# A Helical Minibinder Against a MADF Domain-Containing Protein

A tyrosine, one of an adjacent pair in a loop, is the landmark of this site on a MADF domain-containing protein from Neoptera.

Target sequence, possibly a single domain: MEWDQEICMQLINEYRNREVLWNPRDSAYYNKVKKEDAWKELSEKIGKNSEEVKKKIESLKGSYRREKARVKTSIGTGKGRREIYKSKWFAYETLQFLEDKDEPRKTLSVSTLIERNRKLG

Starting binder, a 63-residue design with two helices: SEKERKIIILAAQIEMLQRMLSETEDMIENTKDPAEDRMLESIYTTLDKMLEAVEDQLGDVLQ

Computed backbone of the complex, before any changes:
């Protein structure tokens, strides 16, 4: 079965639920085994192989970036513009959890990693 | 220590790649040219794959 809208929405929700796949602050984010297990479980739920699922997620993220650009251009073009573009793309709202500005810094902390290494060693 | 040096280097590479991805995304948000958009998306994909590779290396060091 091809990637229809309903299957794409299911994919996004199942991906969102598996923070290890996208959140660097998740405790298992750098754990290759747990990350691969999460991909496998997601793929089984969708009924497609892991490569197809990963490629589709990358494609959806690319489409999201383009829709986000259209929205921001409509807001930021000439301050005071009233022609705000509202995305009609079915996945736009569902993918908003990926926004950097909605969450604390996602950047890796060098000092935190060094402290973890010293504490364990 | 050598392990701590590797962590510092890999973390710095991750931070640099994250900045480059953010800058590329900003450029995508400001482009109106479809040819430029395709080029920037290709750059984004390349940087994202590089970031994944460095994150995998860091995971190996932390394991």
């Amino acid at each position: 079965m091809e990637w229809d809208q309903e299957i794409c929405m299911q994919l996004i929700n199942e991906y969102r639920n598996r923070e290890v796949l996208w959140n660097p602050r998740d405790s298992a984010y750098y754990n290759k085994v747990k990350k691969e297990d999460a991909w496998k479980e997601l793929s089984e739920k969708i009924g497609k192989n892991s490569e197809e699922v990963k490629k589709k997620i990358e494609s959806l993220k690319g489409s999201y970036r383009r829709e986000k650009a259209r929205v921001k251009t409509s807001i930021g073009t000439g301050k005071g513009r009233r022609e705000i573009y509202k995305s009609k793309w079915f996945a736009y709202e569902t993918l908003q959890f990926l926004e950097d500005k909605d969450e604390p810094r996602k950047t890796l902390s060098v000092s935190t990693l060094i402290e973890r290494n010293r504490k364990l060693g | 220590s050598e392990k701590e040096r590797k962590i510092i280097i890999l973390a710095a590479q991750i931070e640099m790649l994250q900045r480059m991805l953010s800058e590329t995304e900003d450029m995508i948000e400001n482009t109106k040219d479809p040819a430029e958009d395709r080029m920037l998306e290709s750059i984004y994909t390349t940087l994202d794959k590089m970031l994944e590779a460095v994150e995998d290396q860091l995971g190996d060091v932390l394991q």

All structures and effects on binding were computed, and none was tested experimentally. Each step changed the template, the best design so far, and only improvements were carried forward.

## 1. Q18M and D56Q

The variant with Q18M and D56Q was predicted to bind worse. On helix 1, Gln18 had grazed target Lys106 and Leu108, and methionine only grazed Arg105. On helix 2, Asp56 had lain near target Lys32, so removing its charge may have cost a weak attraction.

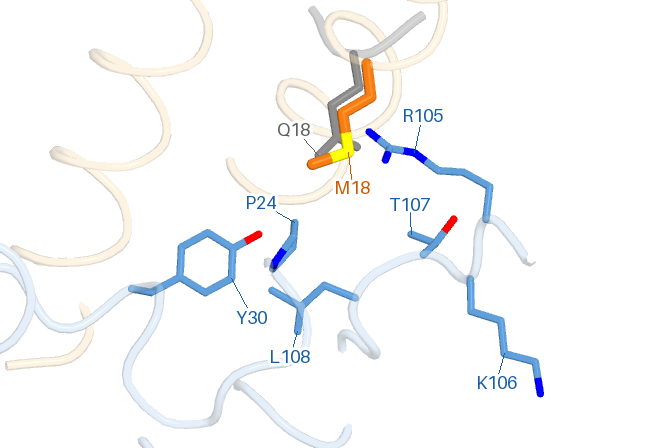
Q18M is shown near target Arg105, Lys106 and Leu108, with the old side chain gray, the new one orange and target residues blue. In every panel, a dashed line is a polar contact in that particular model; the text goes by what most predictions agree on, which may be fewer bonds.

## 2. A11I

Compared with the template, A11I produced roughly equivalent predicted binding. The larger helix 1 side chain settled against target Leu108, Val110 and Leu113. Binder Ile7 lost its own contact with Leu113, however, suggesting that nonpolar packing was largely redistributed.

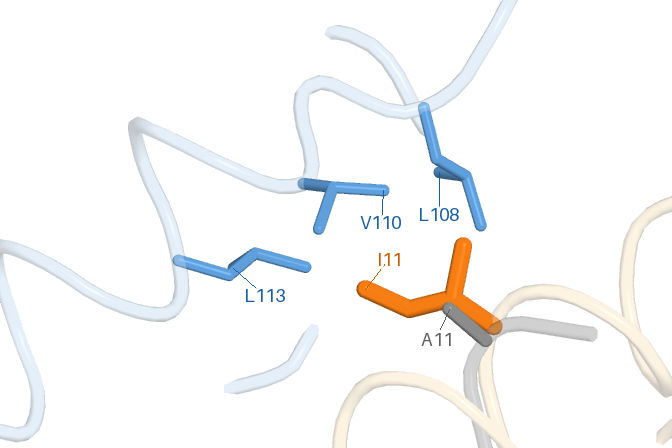
A11I is shown with target Leu108, Val110 and Leu113.

## 3. Y44S and D60E

Under Y44S and D60E, computed affinity went down. On helix 2, Tyr44 had rested against target Arg65, and Asp60 had formed a salt bridge with target Lys32. The variant could not be placed reliably; loss of the aromatic ring was a plausible but unisolated cause.

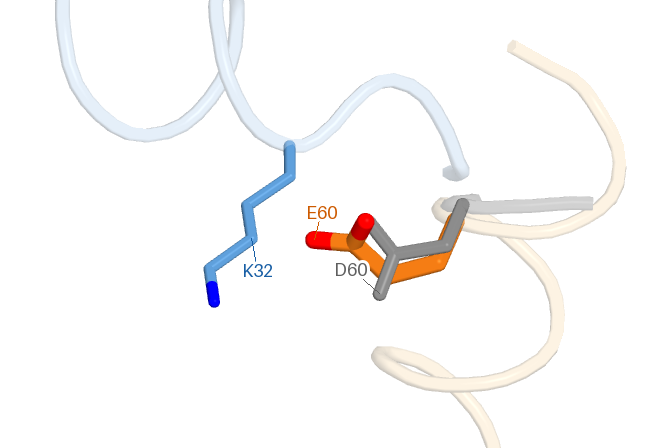
D60E is shown with target Lys32.

## 4. I14Y

Following I14Y, the modeled complex showed impaired binding. Ile14 on helix 1 had nestled against target Leu108. No dependable arrangement emerged with tyrosine, whose ring may have been too bulky for that spot.

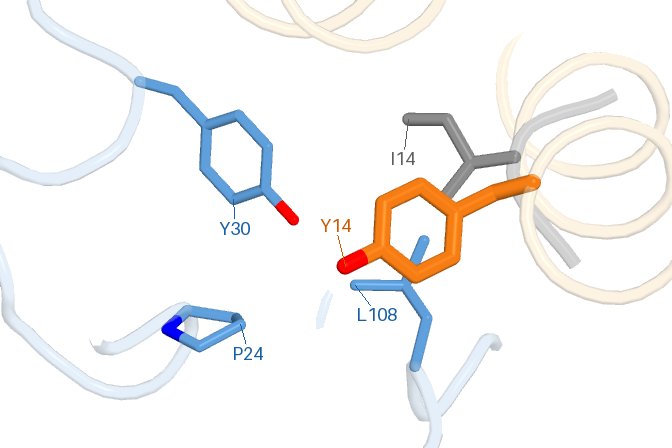
I14Y is shown with target Pro24, Tyr30 and Leu108.

## 5. E25R and Y44R

Adopting E25R and Y44R brought a predicted loss of binding. Binder Glu25 had paired with target Lys68, and both original residues had touched target Arg65, one from each helix. The replacements removed the salt bridge and put two positive charges beside Arg65, probably repelling it.

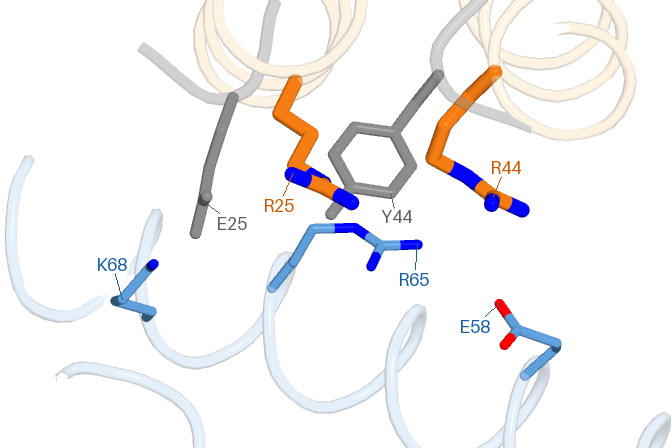
E25R and Y44R are shown with target Glu58, Arg65 and Lys68.

## 6. E55V and L58P

The variant with E55V and L58P was predicted to bind far worse. On helix 2, Glu55 had hydrogen-bonded to target Tyr29 and lain against it and Tyr30, while Leu58 also met Tyr30. No reliable complex was found. Valine cannot make that hydrogen bond and proline disrupts helices, so either could have contributed.

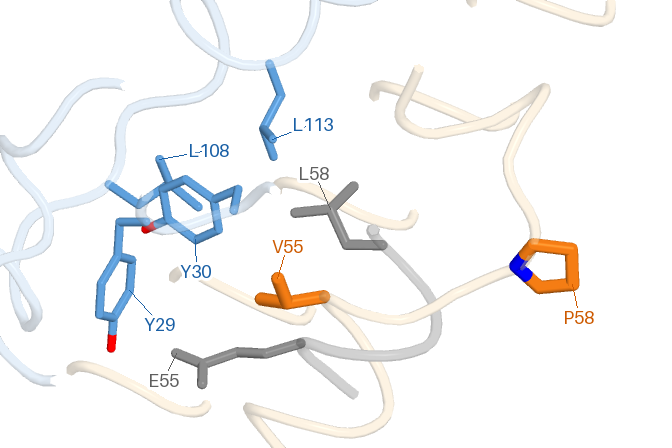
E55V and L58P are shown with target Tyr29, Tyr30, Leu108 and Leu113.

## 7. E15M

Relative to the template, E15M gave about equivalent computed binding. From helix 1, both glutamate and methionine merely skimmed target Leu108 and Val110, so the added hydrophobicity apparently found little use.

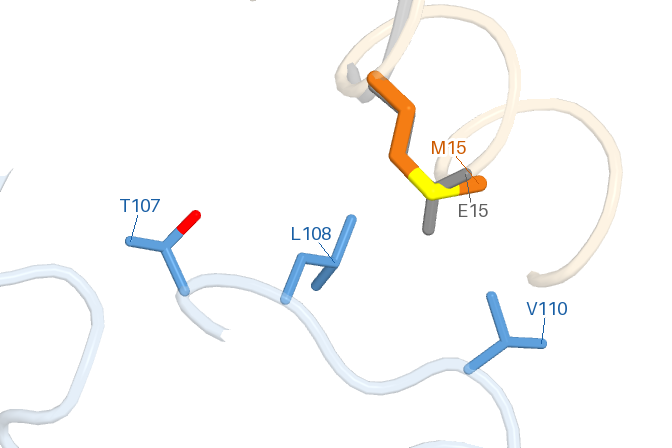
E15M is shown with target Thr107, Leu108 and Val110.

## 8. E55M

Under E55M, predicted affinity fell sharply, and the binder's placement became uncertain. This change isolated Glu55, the partner of target Tyr29 and Tyr30. Methionine offers similar reach without a carboxylate, suggesting that the hydrogen bond to Tyr29 mattered more than nonpolar bulk.

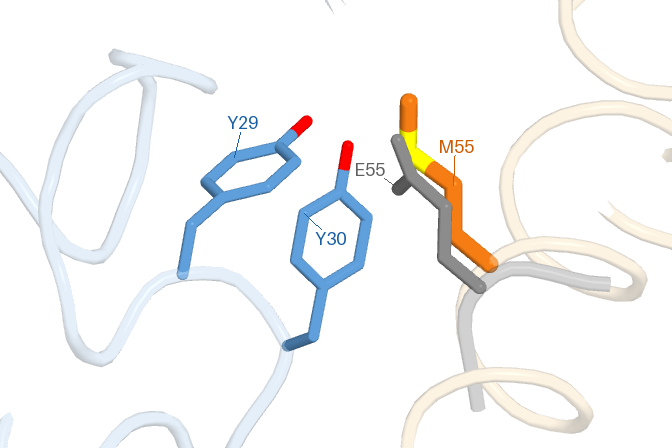
E55M is shown with target Tyr29 and Tyr30.

## 9. E29Q and P34D

Following E29Q and P34D, modeled binding was essentially unchanged. On helix 1, Gln29 still touched target Ala69 but lost glutamate's salt bridge to Lys72 and backbone hydrogen bond to Thr73. Position 34, early in helix 2, made no lasting target contact with either side chain.

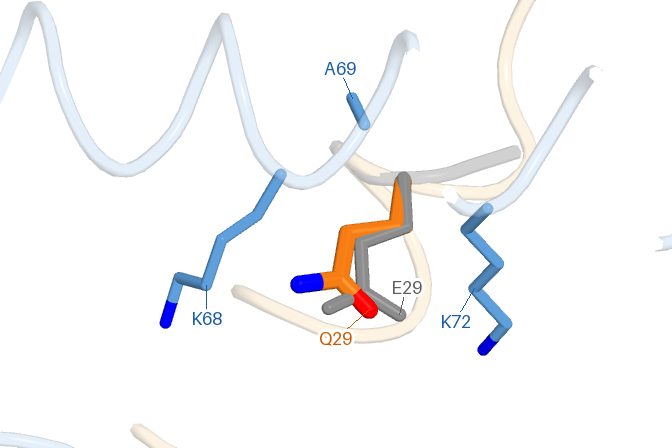
E29Q is shown with target Lys68, Ala69 and Lys72.

## 10. D37F

Taking on D37F improved predicted binding, and the variant became the template. Asp37 on helix 2 had scarcely reached target Arg66, whereas phenylalanine lay against it. An aromatic face suits arginine's flat, charged group and aliphatic stem, which may have outweighed the loss of binder Glu41's salt bridge to Arg66. Binder Glu29 also gained a bridge to target Lys68.

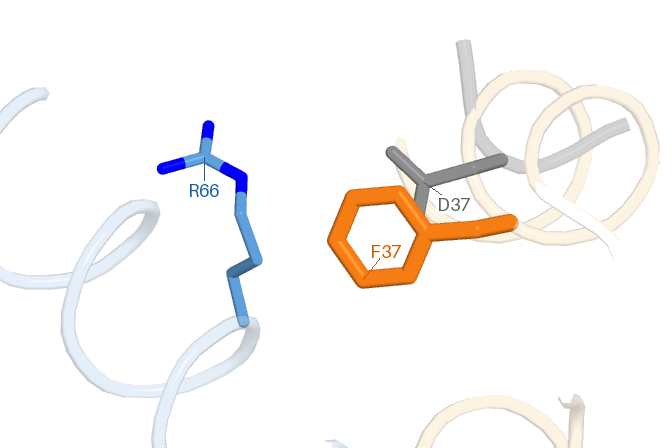
D37F is shown with target Arg66.

## 11. K32Q and E55G

With K32Q and E55G, the interface was predicted to bind worse. The binder's loop residue Lys32 had contacted target Thr73 and Thr77, and glutamine kept only Thr73. Binder Gly55 lost the hydrogen bond to target Tyr29 and hardly reached Tyr30. This fitted the earlier losses at position 55, although the loop change may have contributed.

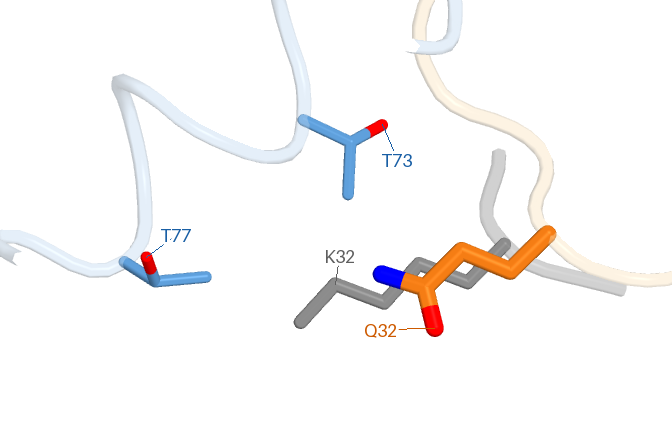
Binder K32Q is shown with target Thr73 and Thr77.

## 12. Q18R and T45V

Against the template, Q18R with T45V produced tighter predicted binding, and both were kept. Gln18 had only brushed target Arg105, while the longer arginine lay against target Pro24. On helix 2, Val45 lightly touched target Arg65, where threonine had lacked a regular partner. The added packing may explain the gain, but neither change was tested alone.

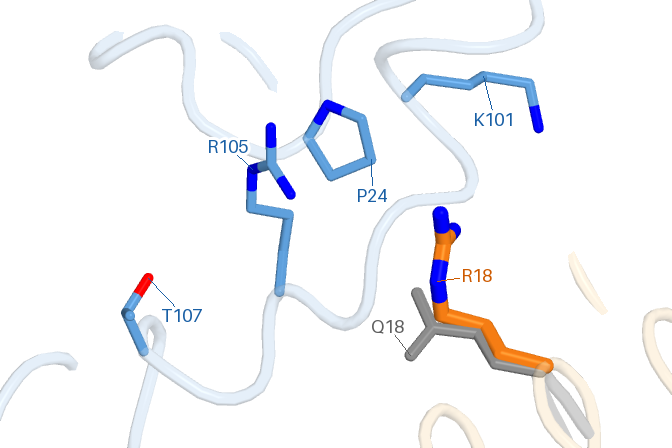
Q18R is shown with target Pro24, Lys101, Arg105 and Thr107.

## 13. E29Q

Under E29Q alone, computed affinity held about steady. Glutamine gave up salt bridges to target Lys68 and Lys72 but rested against Ala69 and Lys72. As in step 9, this charge seemed dispensable, perhaps because water competes well with surface ion pairs.

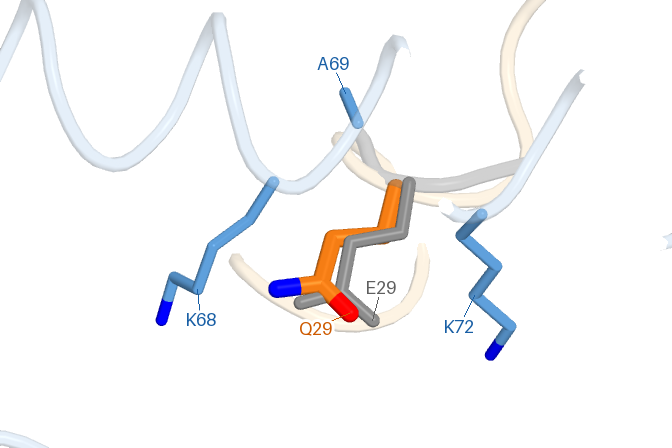
E29Q is shown beside target Lys68, Ala69 and Lys72.

## 14. F37Y and E41Q

Following F37Y and E41Q, the complex showed weaker predicted binding. Binder Tyr37 preserved the ring contact with target Arg66, while Gln41, one turn along helix 2, replaced a salt bridge to target Arg65 with a hydrogen bond. Lost charge was a plausible cause, though the added hydroxyl could not be excluded.

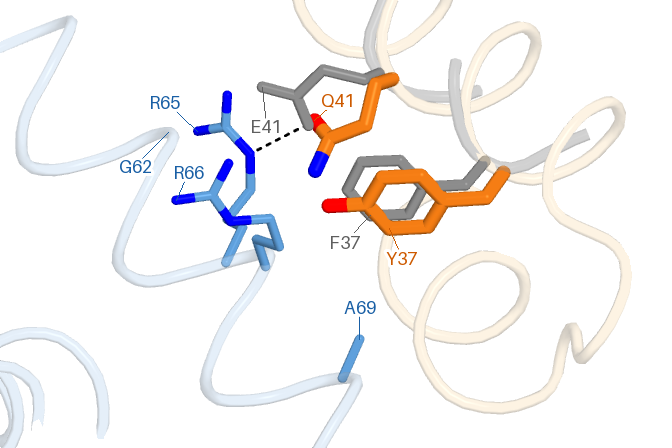
F37Y and E41Q are shown with target Gly62, Arg65, Arg66 and Ala69.

## 15. I7G

Introducing I7G made no appreciable difference to expected binding. Ile7, early in helix 1, had leaned on target Leu113 and Asn117, whereas glycine only grazed Val110. Binder Leu62 gained contacts with target Ile114 and Asn117, possibly compensating.

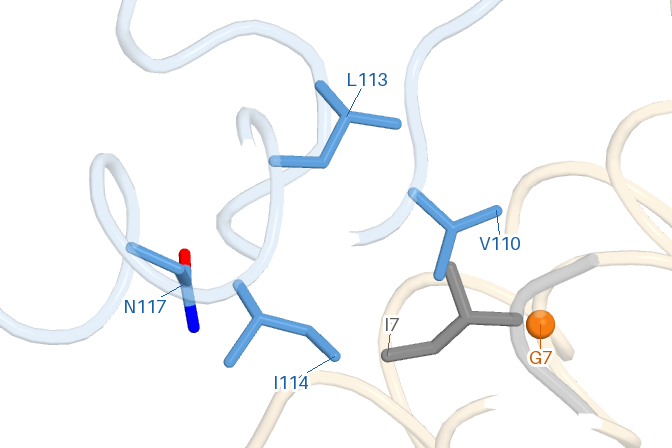
I7G is shown with target Val110, Leu113, Ile114 and Asn117.

## 16. I28V and P34D

The variant with I28V and P34D was predicted to bind better and became the template. On helix 1, Val28, like isoleucine, only skimmed target Arg65 and Ala69. Unlike proline, binder Asp34 formed a salt bridge with target Arg66, and binder Phe37 gained contact with Ala69. P34D had made no such bridge in step 9, so any benefit probably depended on its surroundings, which now included Val28 and Phe37.

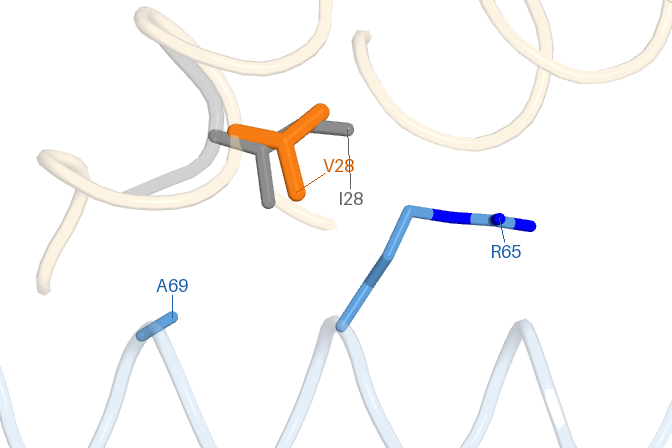
I28V is shown with target Arg65 and Ala69.

## 17. E15I and V45Y

Compared with the template, E15I with V45Y produced looser modeled binding. Binder position 15 traded contact with target Thr107 for Leu108, and position 45 traded a glancing contact with target Arg65 for one with Glu58. These exchanges did not clearly explain the decline.

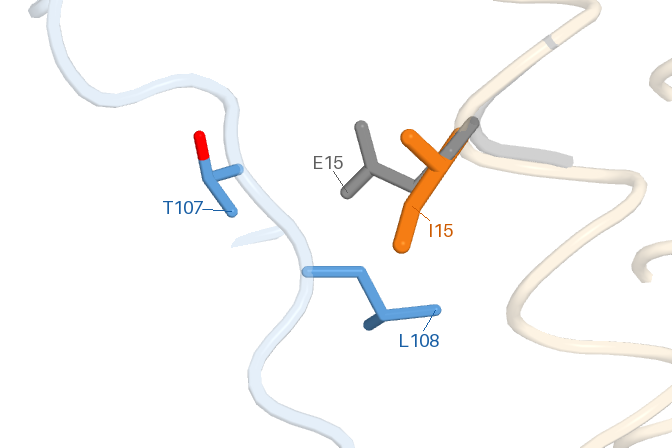
E15I is shown with target Thr107 and Leu108.

## 18. D56S

Under D56S, predicted affinity stayed about level. Serine on helix 2 hydrogen-bonded to target Lys32, which aspartate had only approached. The new bond may simply have offset a lost charge attraction.

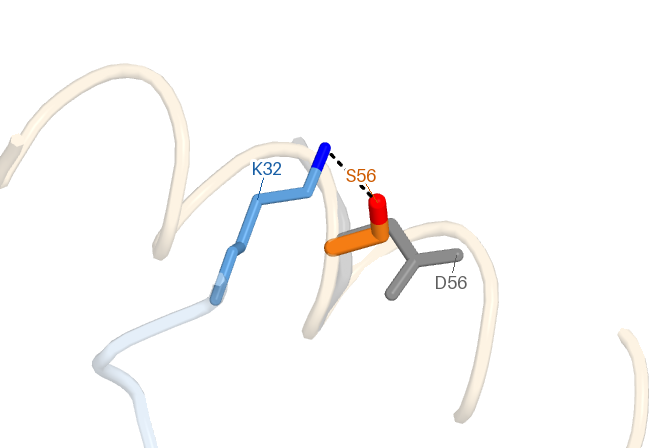
D56S is shown with target Lys32.

## The resulting design and the target's preferences

The best design came from step 16, carried Q18R, I28V, P34D, D37F and T45V, and was predicted to bind far better than the starting binder.

Final sequence: SEKERKIIILAAQIEMLRRMLSETEDMVENTKDDAEFRMLESIYVTLDKMLEAVEDQLGDVLQ

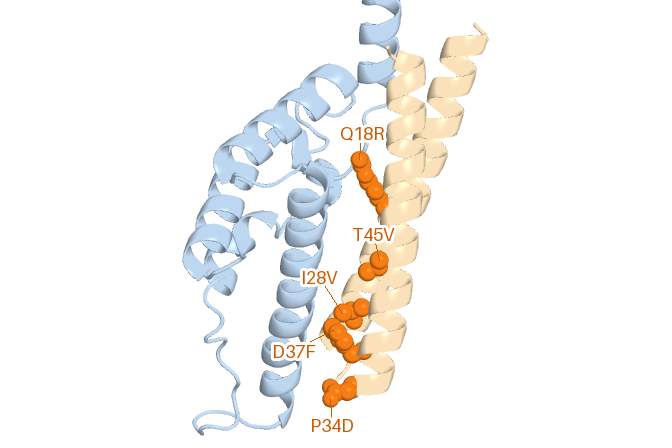
The final complex is shown with the target pale blue, the binder pale orange and the changed side chains as orange spheres.

At the target's tyrosine pair, the predictions most clearly favored glutamate at binder position 55, hydrogen-bonded to Tyr29. Aliphatic binder residues Ile14, Leu58 and Leu62 lay against target Tyr30. Binder Arg18, favored together with Val45, reached target Pro24 and hydrogen-bonded to Tyr30 in the final model.

Around target Arg65, Arg66 and Lys68, the predictions favored a mixture of rings and acids on the binder: aromatic residues at 37 and 44, and carboxylates at 25, 34 and 41. Of these, only Phe37 was isolated by a single change. Binder positions 7, 11, 15, 29 and 56 tolerated the single changes tried.

The models argued against replacing binder Glu55 or putting tyrosine at 14. Less directly, through paired changes, they disfavored proline at 58, neutralizing Glu41 and placing positive charges opposite target Arg65.